Designing a minibinder for an Exiguobacterium thioredoxin domain

The target is a thioredoxin domain-containing protein from Exiguobacterium. The binding site covers its Trp-Cys-Pro-Pro-Cys motif and neighboring loops.

Target sequence: MRFHKLAISLIMAGLIGGLAYKGYDEYKTSQASEPTVEVATDDGVLGGLEVGQRAPQFELETTEGQSVSLADYEGQQVILNFWATWCPPCREELPELIEFGEDTGIPVLGVNATKNERLGKRDVDAFLQEVPVSFPILLDETGTVEKTYRVVALPTTYVIGPDGIITAKQVGPVDFDWLHDRTK

Starting binder, 92 residues: EEEFEIKEKKYETPNVTVDVERAERDGDDIYVNVSVKLDNGTYLTFPFYLDDDEDTVEVDDLTVTFWIEKNELWVEVTYGGETFRIVIVELP

Predicted structure:
Amino acid sequence: MRFHKLAISLIMAGLIGGLAYKGYDEYKTSQASEPTVEVATDDGVLGGLEVGQRAPQFELETTEGQSVSLADYEGQQVILNFWATWCPPCREELPELIEFGEDTGIPVLGVNATKNERLGKRDVDAFLQEVPVSFPILLDETGTVEKTYRVVALPTTYVIGPDGIITAKQVGPVDFDWLHDRTK
Amino acid sequence: EEEFEIKEKKYETPNVTVDVERAERDGDDIYVNVSVKLDNGTYLTFPFYLDDDEDTVEVDDLTVTFWIEKNELWVEVTYGGETFRIVIVELP
């Protein structure tokens, strides 16, 4: 398979500059000129799921070992925030999320990019000792939820309605007013 | 779990600031975390994973690509019609 690309390469060992290599260069030149063809439309922001789409189901454990699923919040609005401890804009938005959840009672779920934490849960636990967060932190240890939600940049926040439909999305930090305006 | 020596941790133009938050290898995986702050106030962090030799992310008119070429780890940023490239790591 990978040797299929290389399987004929015994004769073409010097072929890194051969037909495949030259064809790759032409593709790369062509690819370099294509970003404008398939780049973002006003239909949606690149990176993430679309407003109006059903939020994918998941089940994760919290930092305290509780199992939490999105289905647990059926019938309620819920804020789903993707973040990491090392993410500077994520840290800047935390007070806004904390204040919003406390003031409104609307559930906030912090999905941590645990696969990309250097020491995994340990880093998250250490962070939370220094920065107390009043909403549940869910550990996406495999990165599966991040991938399913097509999160390509942090932070990313989804507002999910009581019917499980995404009603708002923000790539980049949110503040209290944005959250309030999207949860009316 | 092998941290790389980062050659350029922070790179700035008038319109874009790029910070390399992390670059390391864990087994066969290479992790590169890059923060980008734009002149319009946008502030994002990109967690890149090496599944292939190259990874590209697009958010609005910002494009960030990283790739490995000849033992060097490169980052390319395109924003507002401008493109620049930096070498962030020389791989062992």

All structures and outcomes here come from computational prediction, not from measurement. Every swap is in the binder, and each mutant is built on and compared with the template, the best design so far.

Mutant 1. Problem: Binder Asn33 rests against target Trp86 and hydrogen-bonds to target Asn116. What does Asn33Leu do? Solution: It ranks worse. Leucine still meets Trp86, but its side chain cannot hydrogen-bond, and binder Arg22 also loses its bond to the Asn116 backbone. This spot probably needs a polar partner.

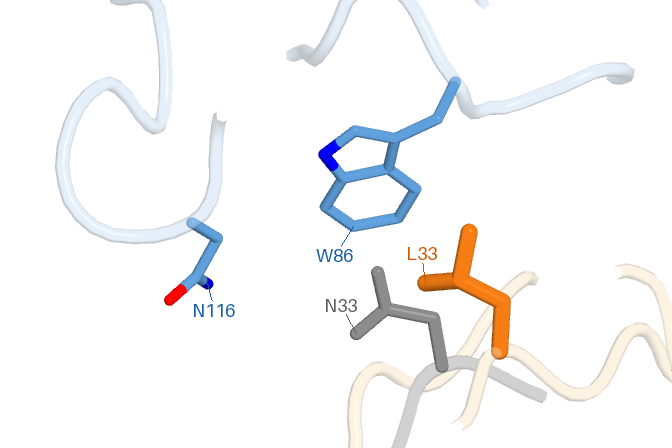
Asn33Leu near target Trp86 and Asn116, with the old side chain gray, the new one orange and target residues blue. Dashes in these pictures mark polar contacts in a single prediction; the text counts only contacts that most of the models share.

Mutant 2. Problem: Binder Thr45 touches target Trp86 and Cys87 and pairs backbones with target Leu154, while Asp51 has no stable contact. How do Thr45Ser and Asp51Lys fare? Solution: Predicted binding is improved, and this becomes the template. Serine keeps threonine's contacts, Lys51 makes none, and binder Glu21 and Pro47 reach target Trp86 and Asn116, respectively. The smaller side chain may let the binder settle differently, but neither swap is isolated.

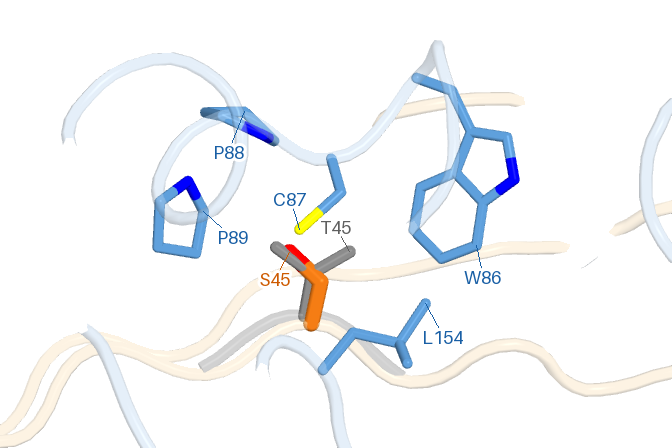
Thr45Ser beside target Trp86, Cys87 and Leu154, with the old binder overlaid on the new pose.

Mutant 3. Problem: Binder Pro47 lies against target Trp86, Asn116 and Leu154, while Phe84 is off the interface. What follows from Pro47Arg and Phe84Tyr? Solution: Predicted binding is essentially unchanged. Arg47 hydrogen-bonds to Asn116 but leaves Trp86 and Leu154. Binder Asn33 loses its bond to Asn116, and Glu24 its salt bridge to target Arg118. Gains and losses may cancel.

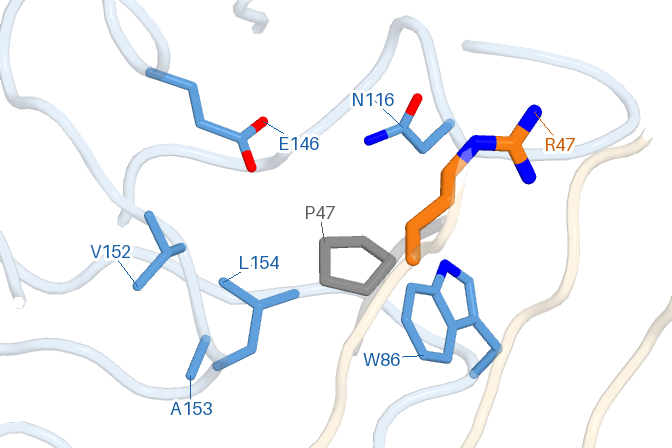
Pro47Arg among target Trp86, Asn116 and Leu154.

Mutant 4. Problem: Binder Arg22 hydrogen-bonds to the backbone of target Asn116, while Asp55 has no lasting contact. What about Arg22Met with Asp55Pro? Solution: Predicted affinity is much lower. Met22 leans on target Arg118 but cannot replace the bond. Binder Asn33 also loses its bond to Asn116, though Tyr31 gains one. The lost bonds may be responsible, or proline may strain its strand.

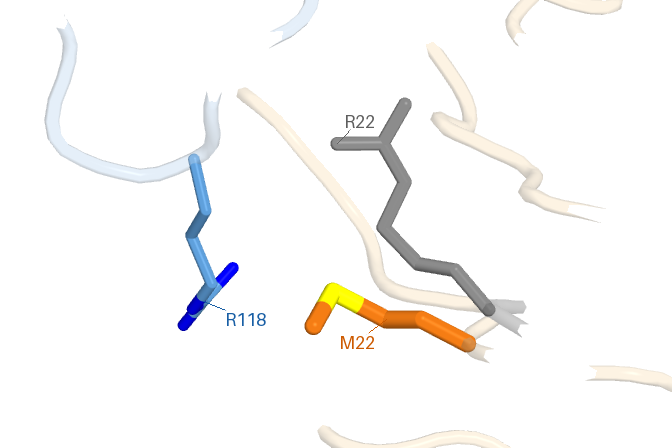
Arg22Met beside target Arg118, with the old binder overlaid on the new pose.

Mutant 5. Problem: Binder Glu24 forms a salt bridge with target Arg118, while Arg85 is away from the target. Do Glu24Arg and Arg85His matter? Solution: The mutant ranks about the same. Arg24 only grazes target Lys115 and Asn116, and His85 makes no contact. The bridge seems dispensable, perhaps because water competes for exposed charges.

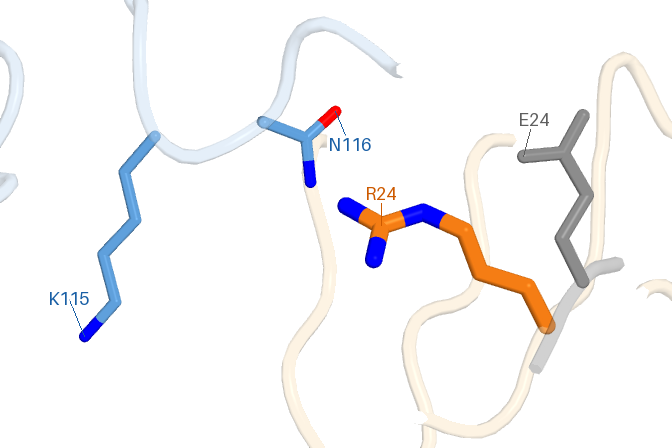
Glu24Arg near target Lys115 and Asn116, with the old binder overlaid on the new pose.

Mutant 6. Problem: Binder Trp67 sits in a strand with no persistent target contact. What is the effect of Trp67Val? Solution: Predicted binding is stronger, making this the template. The pose shifts, but valine makes no stable contact either, so contacts do not explain the gain. Valine's preference for strands might help the fold.

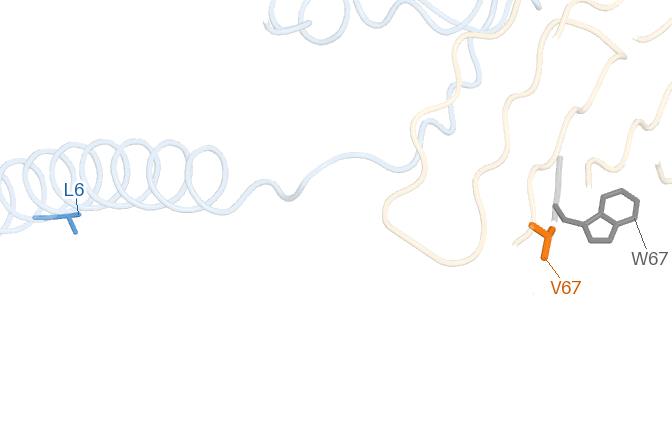
Trp67Val with target Leu6.

Mutant 7. Problem: Binder Glu1 brushes target Arg118 and Leu119, Glu21 touches target Trp86 and Pro88, Leu44 covers target Ala153 and Val171, and Pro47 meets target Trp86, Asn116 and Leu154. How do Glu1Asp, Glu21Lys, Leu44Phe and Pro47Gln fare? Solution: They rank far worse. Asp1 loses contact, Lys21 keeps only Pro88, and Phe44 moves to target Leu46. Gln47 hydrogen-bonds to target Asn116 and Glu146 but leaves Leu154, while binder Asn33 loses its bond to Asn116. Lost nonpolar packing may outweigh the new bonds, though no single swap can be blamed.

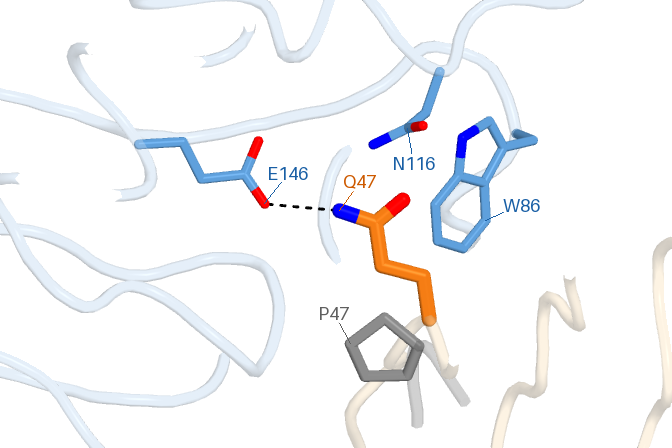
Pro47Gln with target Trp86, Asn116 and Glu146, with the old binder overlaid on the new pose.

Mutant 8. Problem: Binder Tyr43 lies over target Pro88, Pro89 and Glu92, Pro47 sits as before, and Thr56 and Asp60 lack stable contacts. What comes of Tyr43Arg, Pro47Met, Thr56Ser and Asp60Asn? Solution: Predicted binding is reduced. Arg43 forms a salt bridge with Glu92 but leaves Pro88, and binder Leu44 slips off target Ala153. Met47 adds packing and a backbone bond to target Val152, while Ser56 and Asn60 hardly reach the target. An aromatic ring may suit the prolines better than a charge does.

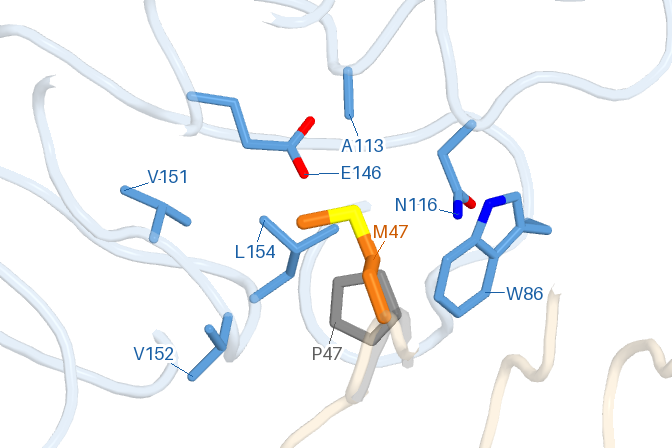
Pro47Met among target Trp86, Asn116, Val152 and Leu154, with the old binder overlaid on the new pose.

Mutant 9. Problem: Binder Pro47 contacts target Trp86, Asn116 and Leu154. What does Pro47Met do alone? Solution: Predicted affinity is about the same. Methionine keeps those partners and adds target Ala113 and Glu146, perhaps offset by the cost of ordering a flexible side chain. The previous mutant's decline therefore probably involves its other swaps.

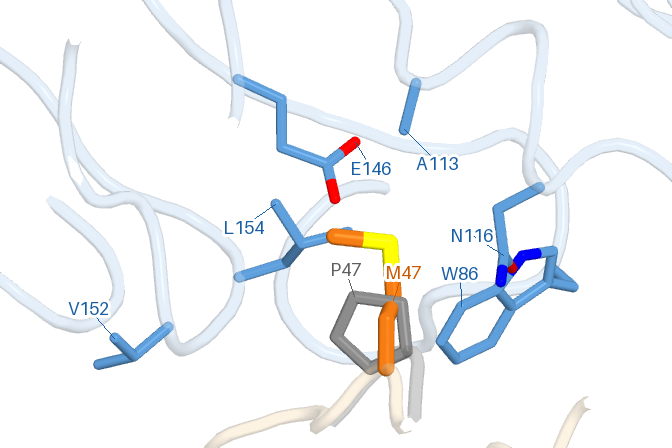
Pro47Met with target Trp86, Ala113, Asn116, Glu146 and Leu154.

Mutant 10. Problem: Binder Arg22 bonds to the target Asn116 backbone and lies against target Arg118. What happens with Arg22Glu? Solution: Predicted binding is weaker. Despite its opposite charge, Glu22 scarcely reaches Arg118, and the backbone bond is gone. Binder Glu3 gains a salt bridge to Arg118 and Asn33 a bond to the Asn116 backbone, without making up the loss. Arginine's reach and hydrogen-bond donors likely matter more than charge matching.

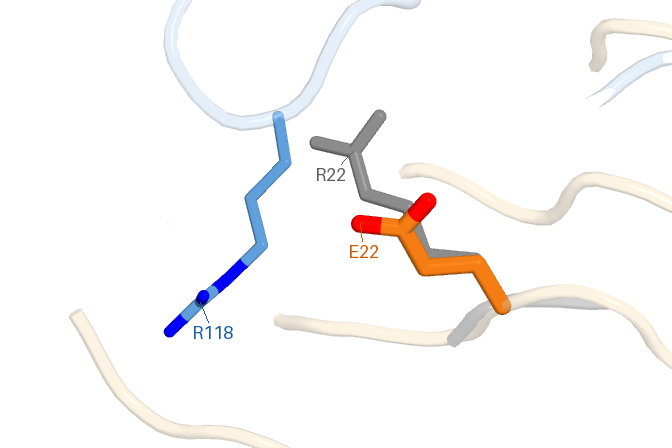
Arg22Glu near target Arg118, with the old binder overlaid on the new pose.

Mutant 11. Problem: Binder Ser35 skims target Trp86 and Pro88, Val57 touches target Val152, and loop residues Asp52 and Asp53 have no stable contacts. How do Ser35Asn, Asp52Ser, Asp53Gly and Val57Ala rank? Solution: They rank better, and all four enter the template. Asn35 settles on Pro88 as binder Glu21 leaves it, and Ala57 keeps Val152. Binder Asn33 and Phe48 gain hydrogen bonds to target Asn116, and Tyr31 reaches target Lys115. A closer fit to that loop may explain the gain, which belongs to the group.

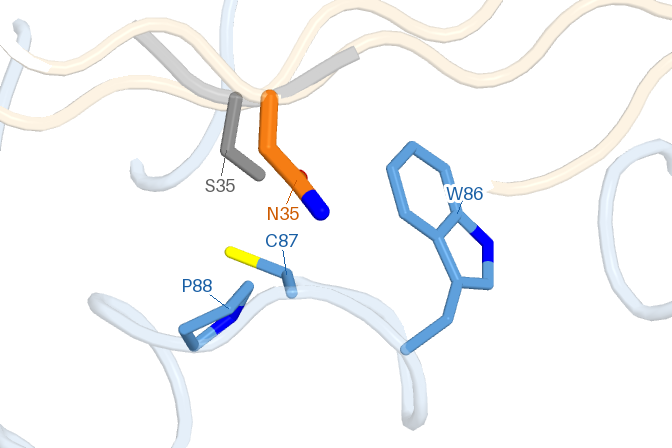
Ser35Asn beside target Trp86, Cys87 and Pro88.

Mutant 12. Problem: Binder Phe48 hydrogen-bonds through its backbone to target Asn116, while Asp60 has no regular partner. What do Phe48Leu and Asp60Asn bring? Solution: Predicted binding is much weaker. Leu48 loses the bond and only brushes Asn116, and Asn60 makes no contact. The ring may hold the strand in place, although Asp60Asn, present in both this mutant and mutant 8, could contribute.

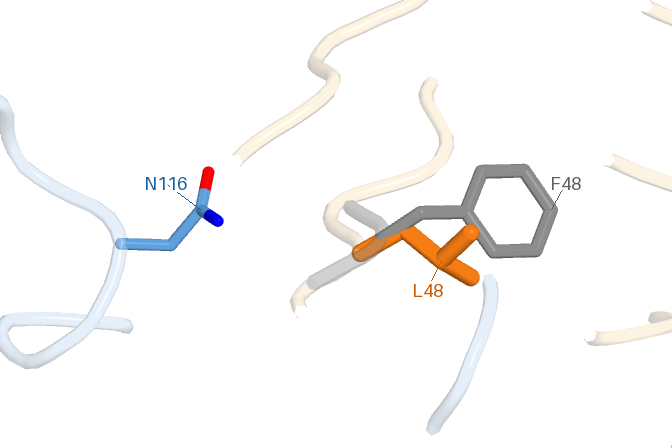
Phe48Leu near target Asn116, with the old binder overlaid on the new pose.

Mutant 13. Problem: Binder Arg22 engages target Asn116 and Arg118, Tyr43 covers target Pro88 and Pro89, Leu44 covers target Ala153 and Val171, and Thr56 lacks stable contacts. What results from Arg22Gly, Tyr43Ser, Leu44Val and Thr56Ala? Solution: Predicted affinity is far lower. Gly22 loses contact, Ser43 keeps only Pro89, and Val44 and Ala56 merely graze the target. Shrinking three interface side chains together probably removes too much packing and bonding.

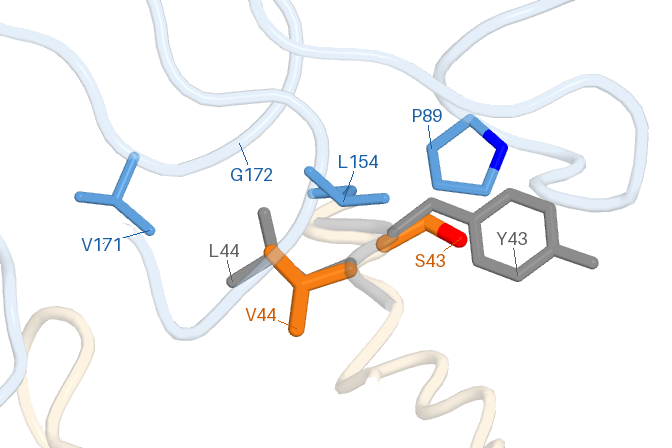
Tyr43Ser and Leu44Val near target Pro89, Leu154 and Val171, with the old binder overlaid on the new pose.

Mutant 14. Problem: Binder Asn33 touches target Trp86 and bonds to target Asn116, while Pro47 meets both and target Leu154. How do Asn33Leu and Pro47Met combine? Solution: The pair ranks worse. Met47 packs more widely and bonds to the target Val152 backbone, and binder Tyr49 gains hydrogen bonds. However, Leu33 and binder Phe48 make none to Asn116. The earlier single swaps point to leucine as the likelier cause.

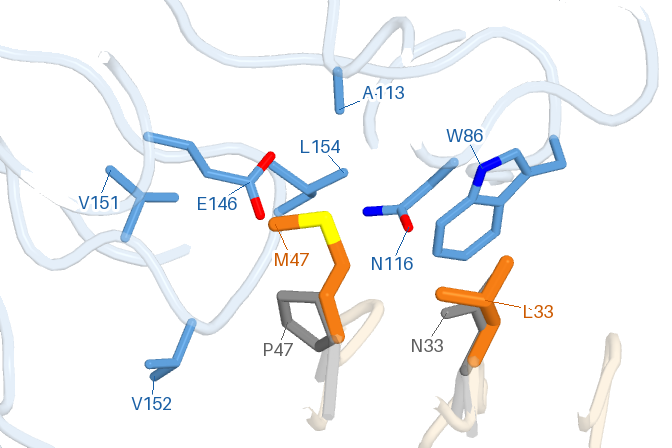
Asn33Leu and Pro47Met among target Trp86, Asn116, Val152 and Leu154, with the old binder overlaid on the new pose.

Mutant 15. Problem: Binder Ile6 sits in a loop without stable target contact. Does Ile6Leu matter? Solution: Predicted binding is about unchanged. Leucine also stays off the target, as expected of a conservative swap outside the interface.

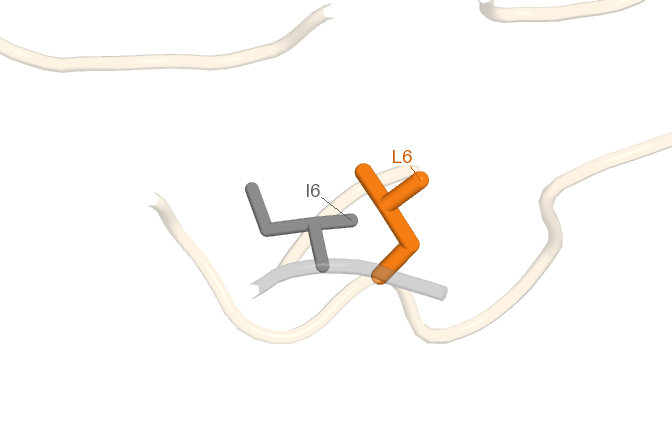
Ile6Leu, with no target residue close enough to draw.

The best design is mutant 11, which carries Ser35Asn, Thr45Ser, Asp51Lys, Asp52Ser, Asp53Gly, Val57Ala and Trp67Val. It ranks far better than the start, and its interface is predicted with confidence.

Final sequence: EEEFEIKEKKYETPNVTVDVERAERDGDDIYVNVNVKLDNGTYLSFPFYLKSGEDTAEVDDLTVTFVIEKNELWVEVTYGGETFRIVIVELP

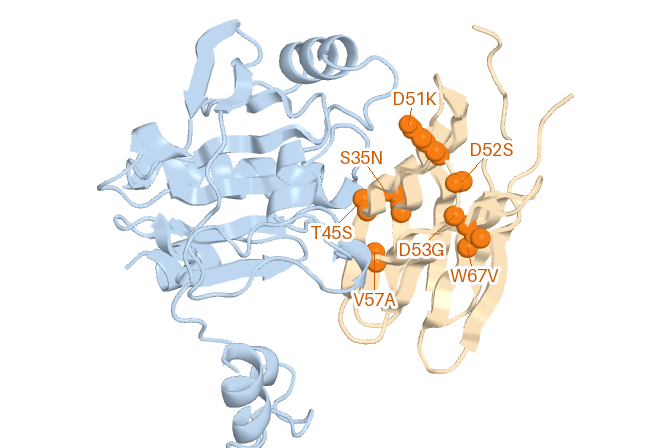
The final complex, with the target pale blue, the binder pale orange and side chains changed from the start as orange spheres.

The predictions favor a binder that hydrogen-bonds to target Asn116 through Arg22, Asn33 and the backbone of Phe48. They also favor a strand laid across the target's nonpolar surface: aromatic Tyr43 over Pro88 and Pro89, Leu44 against Ala153 and Val171, and small Ser45 beside Trp86 and Cys87, its backbone paired with Leu154. Binder Asn35 adds packing on target Pro88. The preferences at 35, 43, 44, 45 and 48 rest on grouped swaps and are less certain.

Binder position 47 tolerates proline, methionine or arginine, and the salt bridge from Glu24 appears optional. The predictions argue against leucine at 33, replacing Arg22 or Phe48, and giving up the packing at 43 and 44 for smaller side chains or a new salt bridge.